# Recognizing a glutamine loop on MARTH_orf159

A glutamine sits on a loop of MARTH_orf159, a nucleoid-associated protein from Metamycoplasma arthritidis. Lysines precede it in a strand, and nearby lie helical leucines and several acidic residues. An antibody Fv is modelled against this surface. All structures and binding effects described here are computed, and none has been measured.

Target sequence: MNINEMLKKAKRLQAEMEVEEKEIAKKEFVVKKQGIKVVMLGTRKIKTIEISPALIDPEDPELVQDLVMLAINEAIDIIDEEYDELGDKYSNTSI

Starting Fv: VH: QVQLVQSGAEVKKPGSSVKVSCKASGGTINDYFVHWVRQAPGQGLEWIGRIIPILDRTNYNQKFKGRATITADKSTSTAYMELSSLRSEDTAVYYCARGTNDIPNYFAYWGQGTLVTVSS VL: QIQLTQSPSSLSASVGDRVTITCSASSSISALYWYQQKPGKAPKAWIYYASNLESGVPSRFSGSGSGTDYTLTISSLQPEDFATYYCQQGDRLPLTFGGGTKVEIK

Folding the sequences together gives this model.
Amino acid sequence: MNINEMLKKAKRLQAEMEVEEKEIAKKEFVVKKQGIKVVMLGTRKIKTIEISPALIDPEDPELVQDLVMLAINEAIDIIDEEYDELGDKYSNTSI
Amino acid sequence: QVQLVQSGAEVKKPGSSVKVSCKASGGTINDYFVHWVRQAPGQGLEWIGRIIPILDRTNYNQKFKGRATITADKSTSTAYMELSSLRSEDTAVYYCARGTNDIPNYFAYWGQGTLVTVSS
Amino acid sequence: QIQLTQSPSSLSASVGDRVTITCSASSSISALYWYQQKPGKAPKAWIYYASNLESGVPSRFSGSGSGTDYTLTISSLQPEDFATYYCQQGDRLPLTFGGGTKVEIK
């Protein structure tokens, strides 16, 4: 394989990876935690948060806060893993 | 299918403490609300408190006046309830119960119960 | 604290009878659950959110209600339905149970 063929392959693989990255960015990622539902886009923007009414207690507001934080952070971790898996896919094929 | 397996029956003297364990098998407690409920002989059900292991957060029924301590060991998927300064009226069957992912304050799964007898 | 009042506290009925148990809350709630308990056994989850039957619960059981007034109905009582039934609210701490309704077969 000559250097020109290697460079053309690398450029094609990078373009393919960029297309897949854009597809991940459009995906919705749903996390449910104990009556909390978070929908996050692959851009890591939050689309929706749903909170079960049974979790809403004026005498314990920190419970809802903590559960929402956990759901958001889990959604971010899931999205991070999607991008990591994509990067691994193209690392194994780049040369 | 999760099963909640509790420690064995105990006989205690007034003024002492008891610690009851609740181990999940076939599942976990770590991502769920775990509740403790008691039932005195011939009586109804009374909520003691709960723990949310992933948050390390507890809530107690004020009726127990800080005598109850609920803990969890996530590595063994085991919850504990300790009741101190025992009185004869604390004689009861003590249950652990677990919620579901969608309905945390619903007792979807129950342990078999632990009889605690407090006698002089 | 939300009090739940069950009625009746006990009843005796024949196989095939229609049985209705009521649970009244001291203030409006949205999370009302039912449990069945047989003597010497742990309670079993039976109905959640007033009307949804737990897996394995016979279709002769039904639940209804909203706000403060809830019912559990057995359309045709069977011998295996001999038990005590408890309602429970999940809206506010402390979580509370009704006093129970003991169903006895004549």

Numbering runs sequentially along each chain. Antibody residues are marked VH or VL, and unmarked residues, such as that glutamine, Gln34, belong to the target. Each mutant is made from and compared with the working design, the best so far.

## Gln34 and the acidic edge

VH Y32F removes the hydroxyl from a CDR-H1 tyrosine that only grazes Gln34. The substitution is predicted to be harmless, but brings no gain and is not kept. The phenylalanine makes the same faint contact, suggesting that the hydroxyl contributes little in this setting.

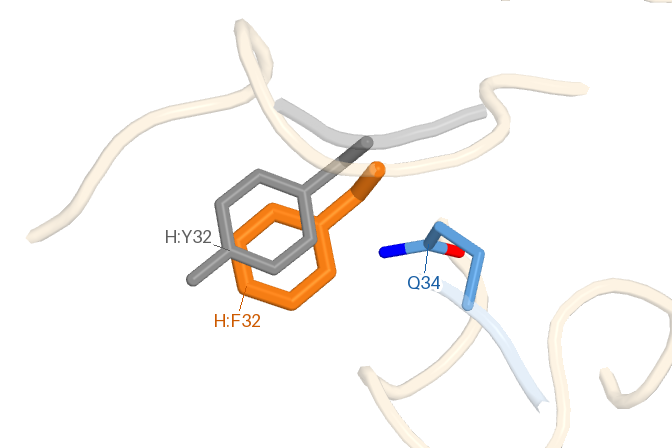
VH Y32F beside Gln34, with the old side chain gray, the new one orange and target residues blue. Dashes in these pictures mark polar contacts in a single prediction; the text goes by what most predictions agree on, which may be fewer bonds.

VH R57K alters a CDR-H2 arginine that forms salt bridges with Asp60, Glu62 and Asp66, hydrogen-bonds to the Glu62 backbone and rests against Glu62 and Leu63. Predicted binding is about the same, and arginine stays. Lysine retains only the Asp60 bridge and the Leu63 contact, so the wider charge network may be worth less than it appears.

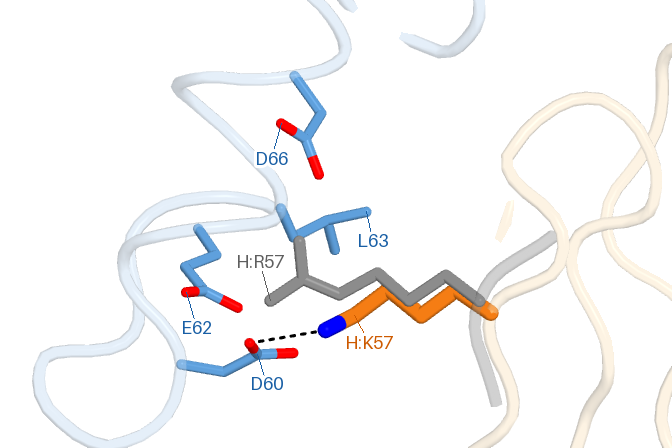
VH R57K with Asp60, Glu62, Leu63 and Asp66.

VH F33V shrinks a CDR-H1 side chain lying against Gln34, Leu63 and Leu67, while VH N59P replaces a CDR-H2 hydrogen-bond partner of Asp60. Together they are expected to hurt and are dropped. The mutant cannot be placed reliably on the target. Lost aromatic packing, a lost hydrogen bond or proline's backbone constraint could each be responsible.

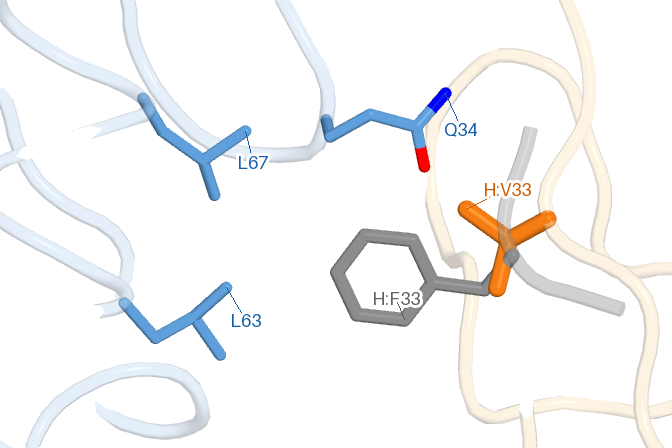
VH F33V laid onto the working design's pose, with Gln34, Leu63 and Leu67.

VH Y32F, at the fringe of Gln34, returns alongside VL L93T, which replaces a CDR-L3 leucine in slight contact with Asp57 and Asp60. This mutant is a better predicted binder and becomes the working design. VL Thr93 hydrogen-bonds to Asp57 through both backbone and side chain, while VH Phe32 still only grazes Gln34. Since VH Y32F alone changes little, the gain probably comes from giving the acidic edge a polar partner.

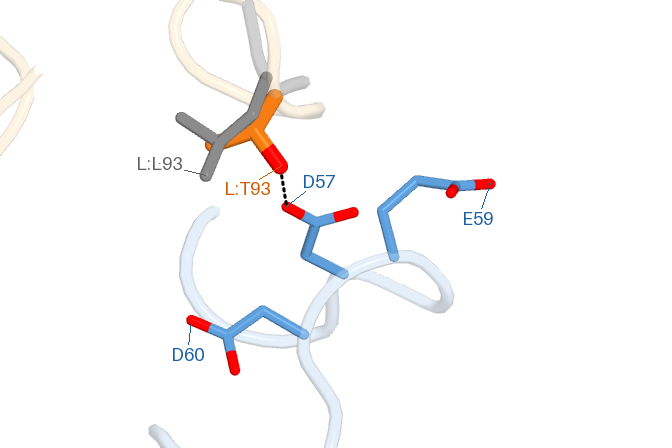
VL L93T with Asp57, Glu59 and Asp60.

## The rim from Pro53 to Glu59

VL S30R and VL D91R put arginines into CDR-L1 and CDR-L3. The old serine brushes Pro53 and Ala54, and the old aspartate brushes Ala54, Ile56 and Asp57. The pair is predicted to be harmful and is set aside. No dependable pose emerges, so contacts cannot explain the loss, though long, charged side chains may fit poorly along this largely nonpolar stretch.

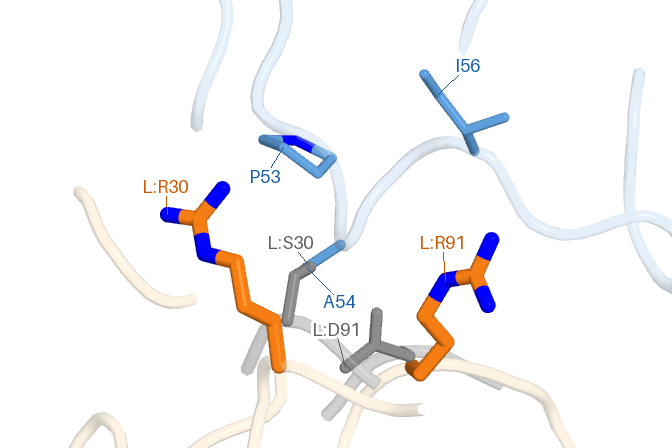
VL S30R and VL D91R with Pro53, Ala54 and Ile56.

VH D31N neutralizes a CDR-H1 residue whose backbone hydrogen-bonds to Gln34, and VL R92V shortens a CDR-L3 side chain that leans on Asp57 and Pro58. The combination is predicted to be harmless, and the working design stands. The backbone bond survives, while VL Val92 only skims Asp57 and Glu59. Neither original charge seems essential here.

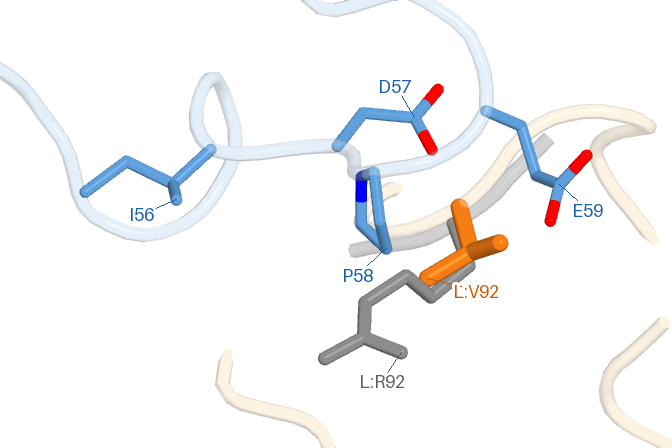
VL R92V with Ile56, Asp57, Pro58 and Glu59.

## Leu63 and the base of CDR-H3

VH R57F replaces the arginine, which now bridges to Asp60 and Asp66 and lies against Glu62 and Leu63. It comes with VH G99P, at a CDR-H3 glycine with no lasting target contact. The substitutions are expected to help, and both are carried forward.

VH Phe57 packs against Asp60 and Leu63, and VH Pro99 just reaches Gln34. Elsewhere, VH Phe32 settles onto Gln34, and VH Asp31 trades its bond to Gln34 for a salt bridge with Lys33, while nearing the like-charged Glu74. The bridge from VH Arg50 to Asp60 disappears, as does the bond from the VH Asn101 side chain to the Gln34 backbone. An aromatic ring may suit Leu63, and proline may stiffen CDR-H3, but their contributions cannot be separated.

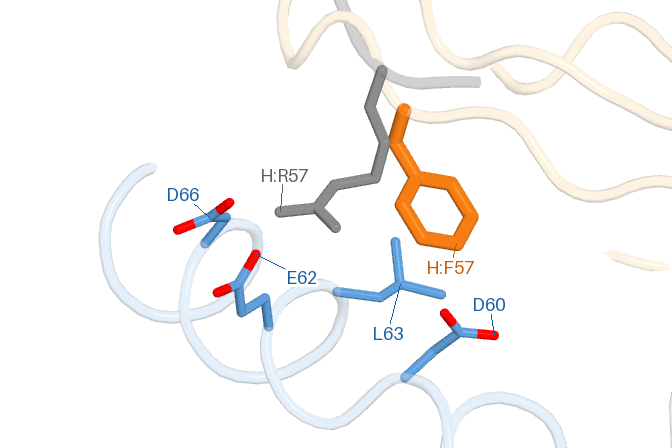
VH R57F with Asp60, Glu62, Leu63 and Asp66.

VH P99E exchanges that proline, with its marginal Gln34 contact, for an acid. Predicted binding hardly changes, and proline remains. The glutamate forms a salt bridge with Arg12, but in a different pose, so the mutant says little about proline's role in the earlier arrangement.

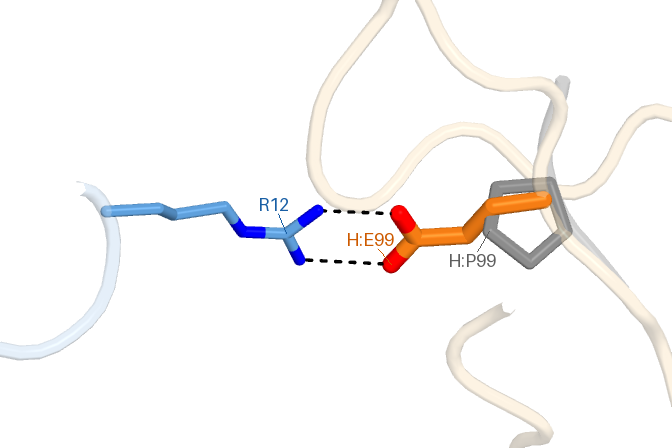
VH P99E with Arg12, the old binder laid onto the new pose.

## The flanks at Leu70 and Lys32

VH I54V trims a CDR-H2 isoleucine resting on Leu70, and VH D102G removes a CDR-H3 side chain that lies along Lys32 and forms a salt bridge with it. The mutant is a poorer predicted binder and is not kept. Valine still meets Leu70, whereas glycine leaves Lys32 and merely grazes Gly35. New Gln34 contacts from VH Ile52 and VH Asn101 do not compensate. The missing bridge is a plausible cause, although the smaller valine may also cost something.

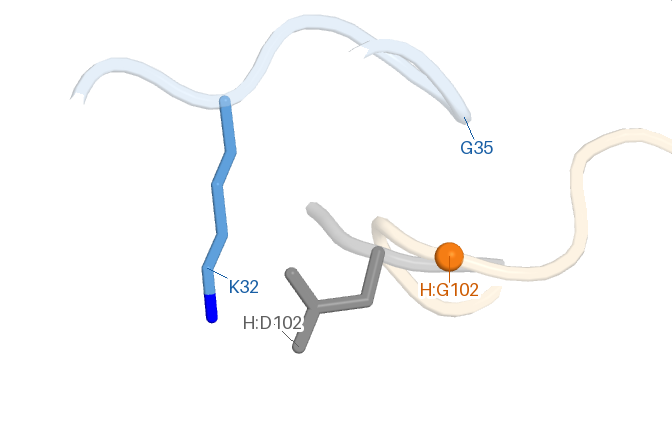
VH D102G with Lys32 and Gly35.

VH F33Y adds a hydroxyl to a residue whose ring now contacts Gln34, target Leu55 and Leu63, and whose backbone bonds to Gln34. With it, VH D102N neutralizes the partner of Lys32. The pair is predicted to be very harmful and is discarded. With no trustworthy pose, the cause is uncertain: a hydroxyl may be costly to bury among leucines, and an amide cannot form a salt bridge.

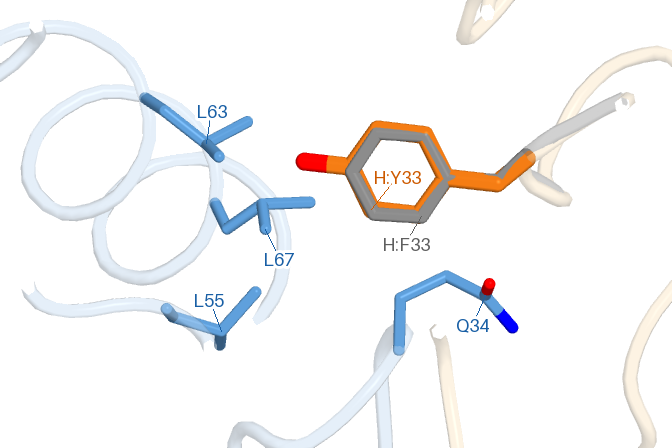
VH F33Y laid onto the working design's pose, with target Gln34, Leu55, Leu63 and Leu67.

VH I54Y enlarges the residue on Leu70, while VH F57G removes the ring lying against Asp60 and Leu63. These substitutions are expected to hurt greatly, and neither is retained. Again the model finds no convincing placement. Crowding at Leu70, lost cover over Leu63 or a looser CDR-H2 could contribute.

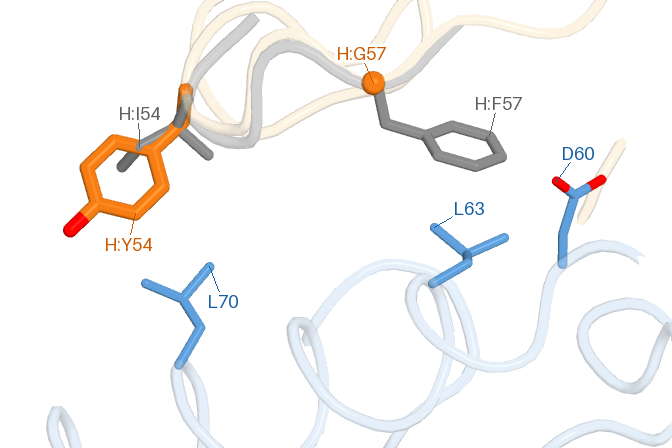
VH I54Y and VH F57G laid onto the working design's pose, with Asp60, Leu63 and Leu70.

VH I54F changes only the isoleucine on Leu70. It gives a poorer predicted binder, so isoleucine stays. Phenylalanine still packs against Leu70, and VH Ile52 gains contact with Leu67, leaving the loss unexplained by contacts. The position may prefer isoleucine's size and branched shape.

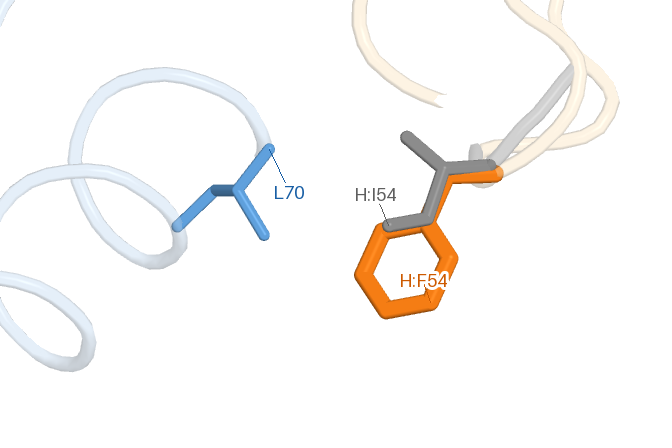
VH I54F with Leu70.

## CDR-H3 around the glutamine loop

VH N101M replaces an asparagine that lies against Lys32 and shares a backbone-to-backbone hydrogen bond with Gln34. The substitution is predicted to be helpful and joins the working design. Methionine spans Lys32 and Lys33, while its backbone bonds to Gln34 and to the Gly35 backbone. VH Ile52 gains packing on Gln34 as VH Phe32 loses it, VH Pro104 reaches Ser52, and VH Asp31 is no longer close to Glu74. The flexible, nonpolar side chain probably suits the hydrocarbon stems of the lysines.

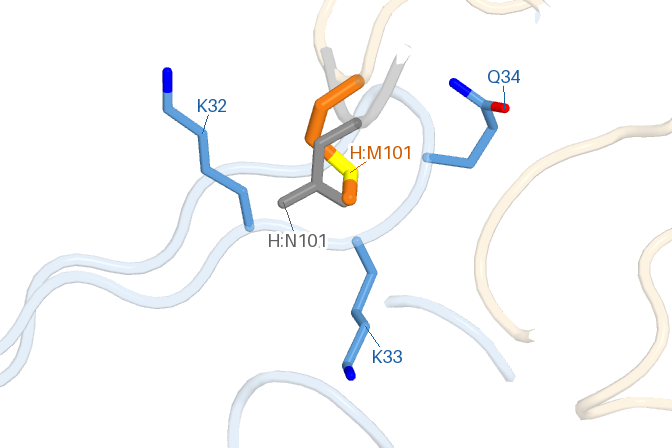
VH N101M with Lys32, Lys33 and Gln34.

VH P104V alters a CDR-H3 proline nestled against Gln34, Gly35, Ser52 and target Leu55. Its companion, VL T93R, replaces a threonine that by now scarcely reaches Asp57. The mutant is a better predicted binder, and both substitutions are kept. VL Arg93 forms salt bridges with Asp57 and Asp60, while valine retains the Gln34 and target Leu55 contacts. VH Phe32 returns to Gln34, and VH Asp31 loses its Lys33 bridge. Charge pairing at the acidic edge is a reasonable explanation, but valine may share the credit.

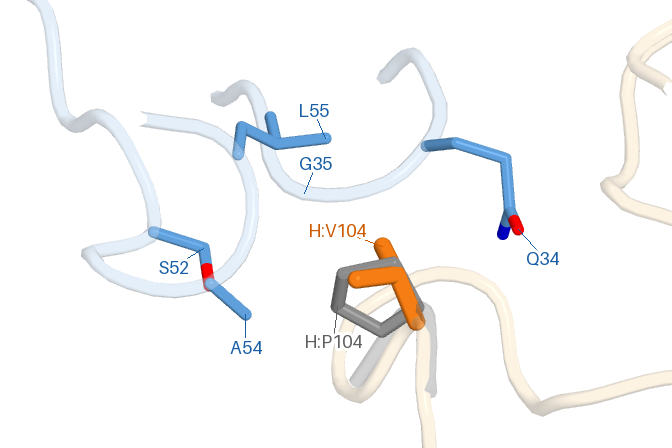
VH P104V with target Gln34, Gly35, Ser52, Ala54 and Leu55.

VH F32Y restores the hydroxyl to the ring lying on Gln34, and VH N105F enlarges a CDR-H3 residue that lightly touches Ala54. The pair is expected to hurt and is left out. Tyrosine keeps the Gln34 contact and the new phenylalanine presses on Ala54, but VH Val104 loses target Leu55. The added bulk may displace a more useful contact, though a cost from the hydroxyl cannot be excluded.

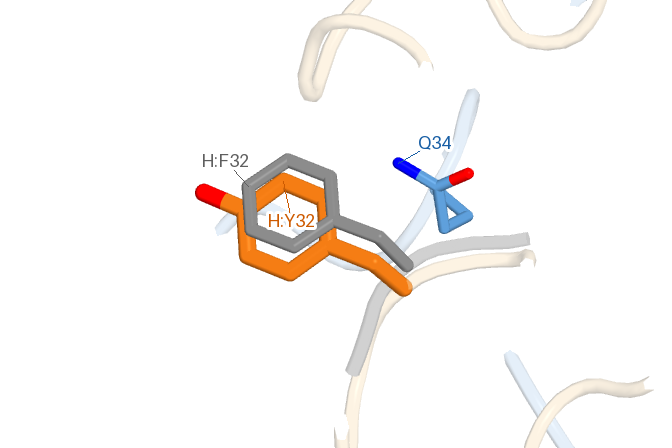
VH F32Y with Gln34.

## The whole interface

The best design is the mutant that introduces VH P104V and VL T93R. Relative to the start, it carries VH Y32F, R57F, G99P, N101M and P104V, plus VL L93R. It is a far better predicted binder than the starting Fv, with moderate confidence in its modelled interface.

Final Fv: VH: QVQLVQSGAEVKKPGSSVKVSCKASGGTINDFFVHWVRQAPGQGLEWIGRIIPILDFTNYNQKFKGRATITADKSTSTAYMELSSLRSEDTAVYYCARPTMDIVNYFAYWGQGTLVTVSS VL: QIQLTQSPSSLSASVGDRVTITCSASSSISALYWYQQKPGKAPKAWIYYASNLESGVPSRFSGSGSGTDYTLTISSLQPEDFATYYCQQGDRRPLTFGGGTKVEIK

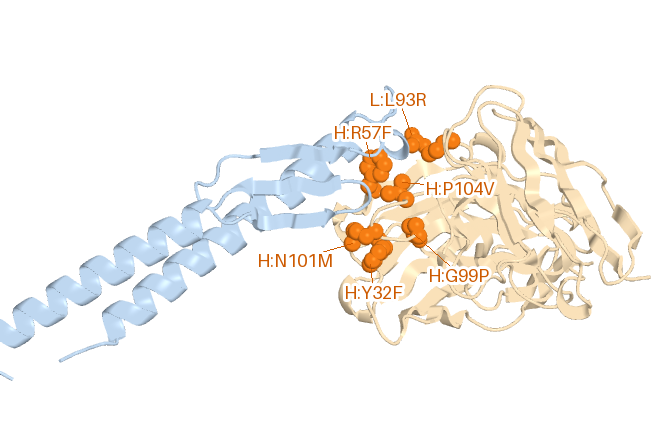
The final complex, with the target pale blue, the binder pale orange and side chains that differ from the start as orange spheres.

The predictions favor enclosing Gln34 with nonpolar side chains (VH Phe32, Phe33, Ile52 and Val104) while backbone groups at VH 33, 100 and 101 supply its hydrogen bonds. Over the helical leucines, they favor phenylalanines at VH 33 and 57 and aliphatic residues at VH 54 and 55. The lysines suit methionine at VH 101 beside aspartate at VH 102. The acidic edge suits a hydrogen-bond donor or positive charge at VL 93, with VH Asn59 also bonding to Asp60.

The clearest thing to avoid is an aromatic ring at VH 54. On the weaker evidence of paired substitutions, the predictions also disfavor shrinking or hydroxylating VH Phe33, removing the charge at VH 102, glycine at VH 57, proline at VH 59, a bulky ring at VH 105, and arginines at VL 30 and 91.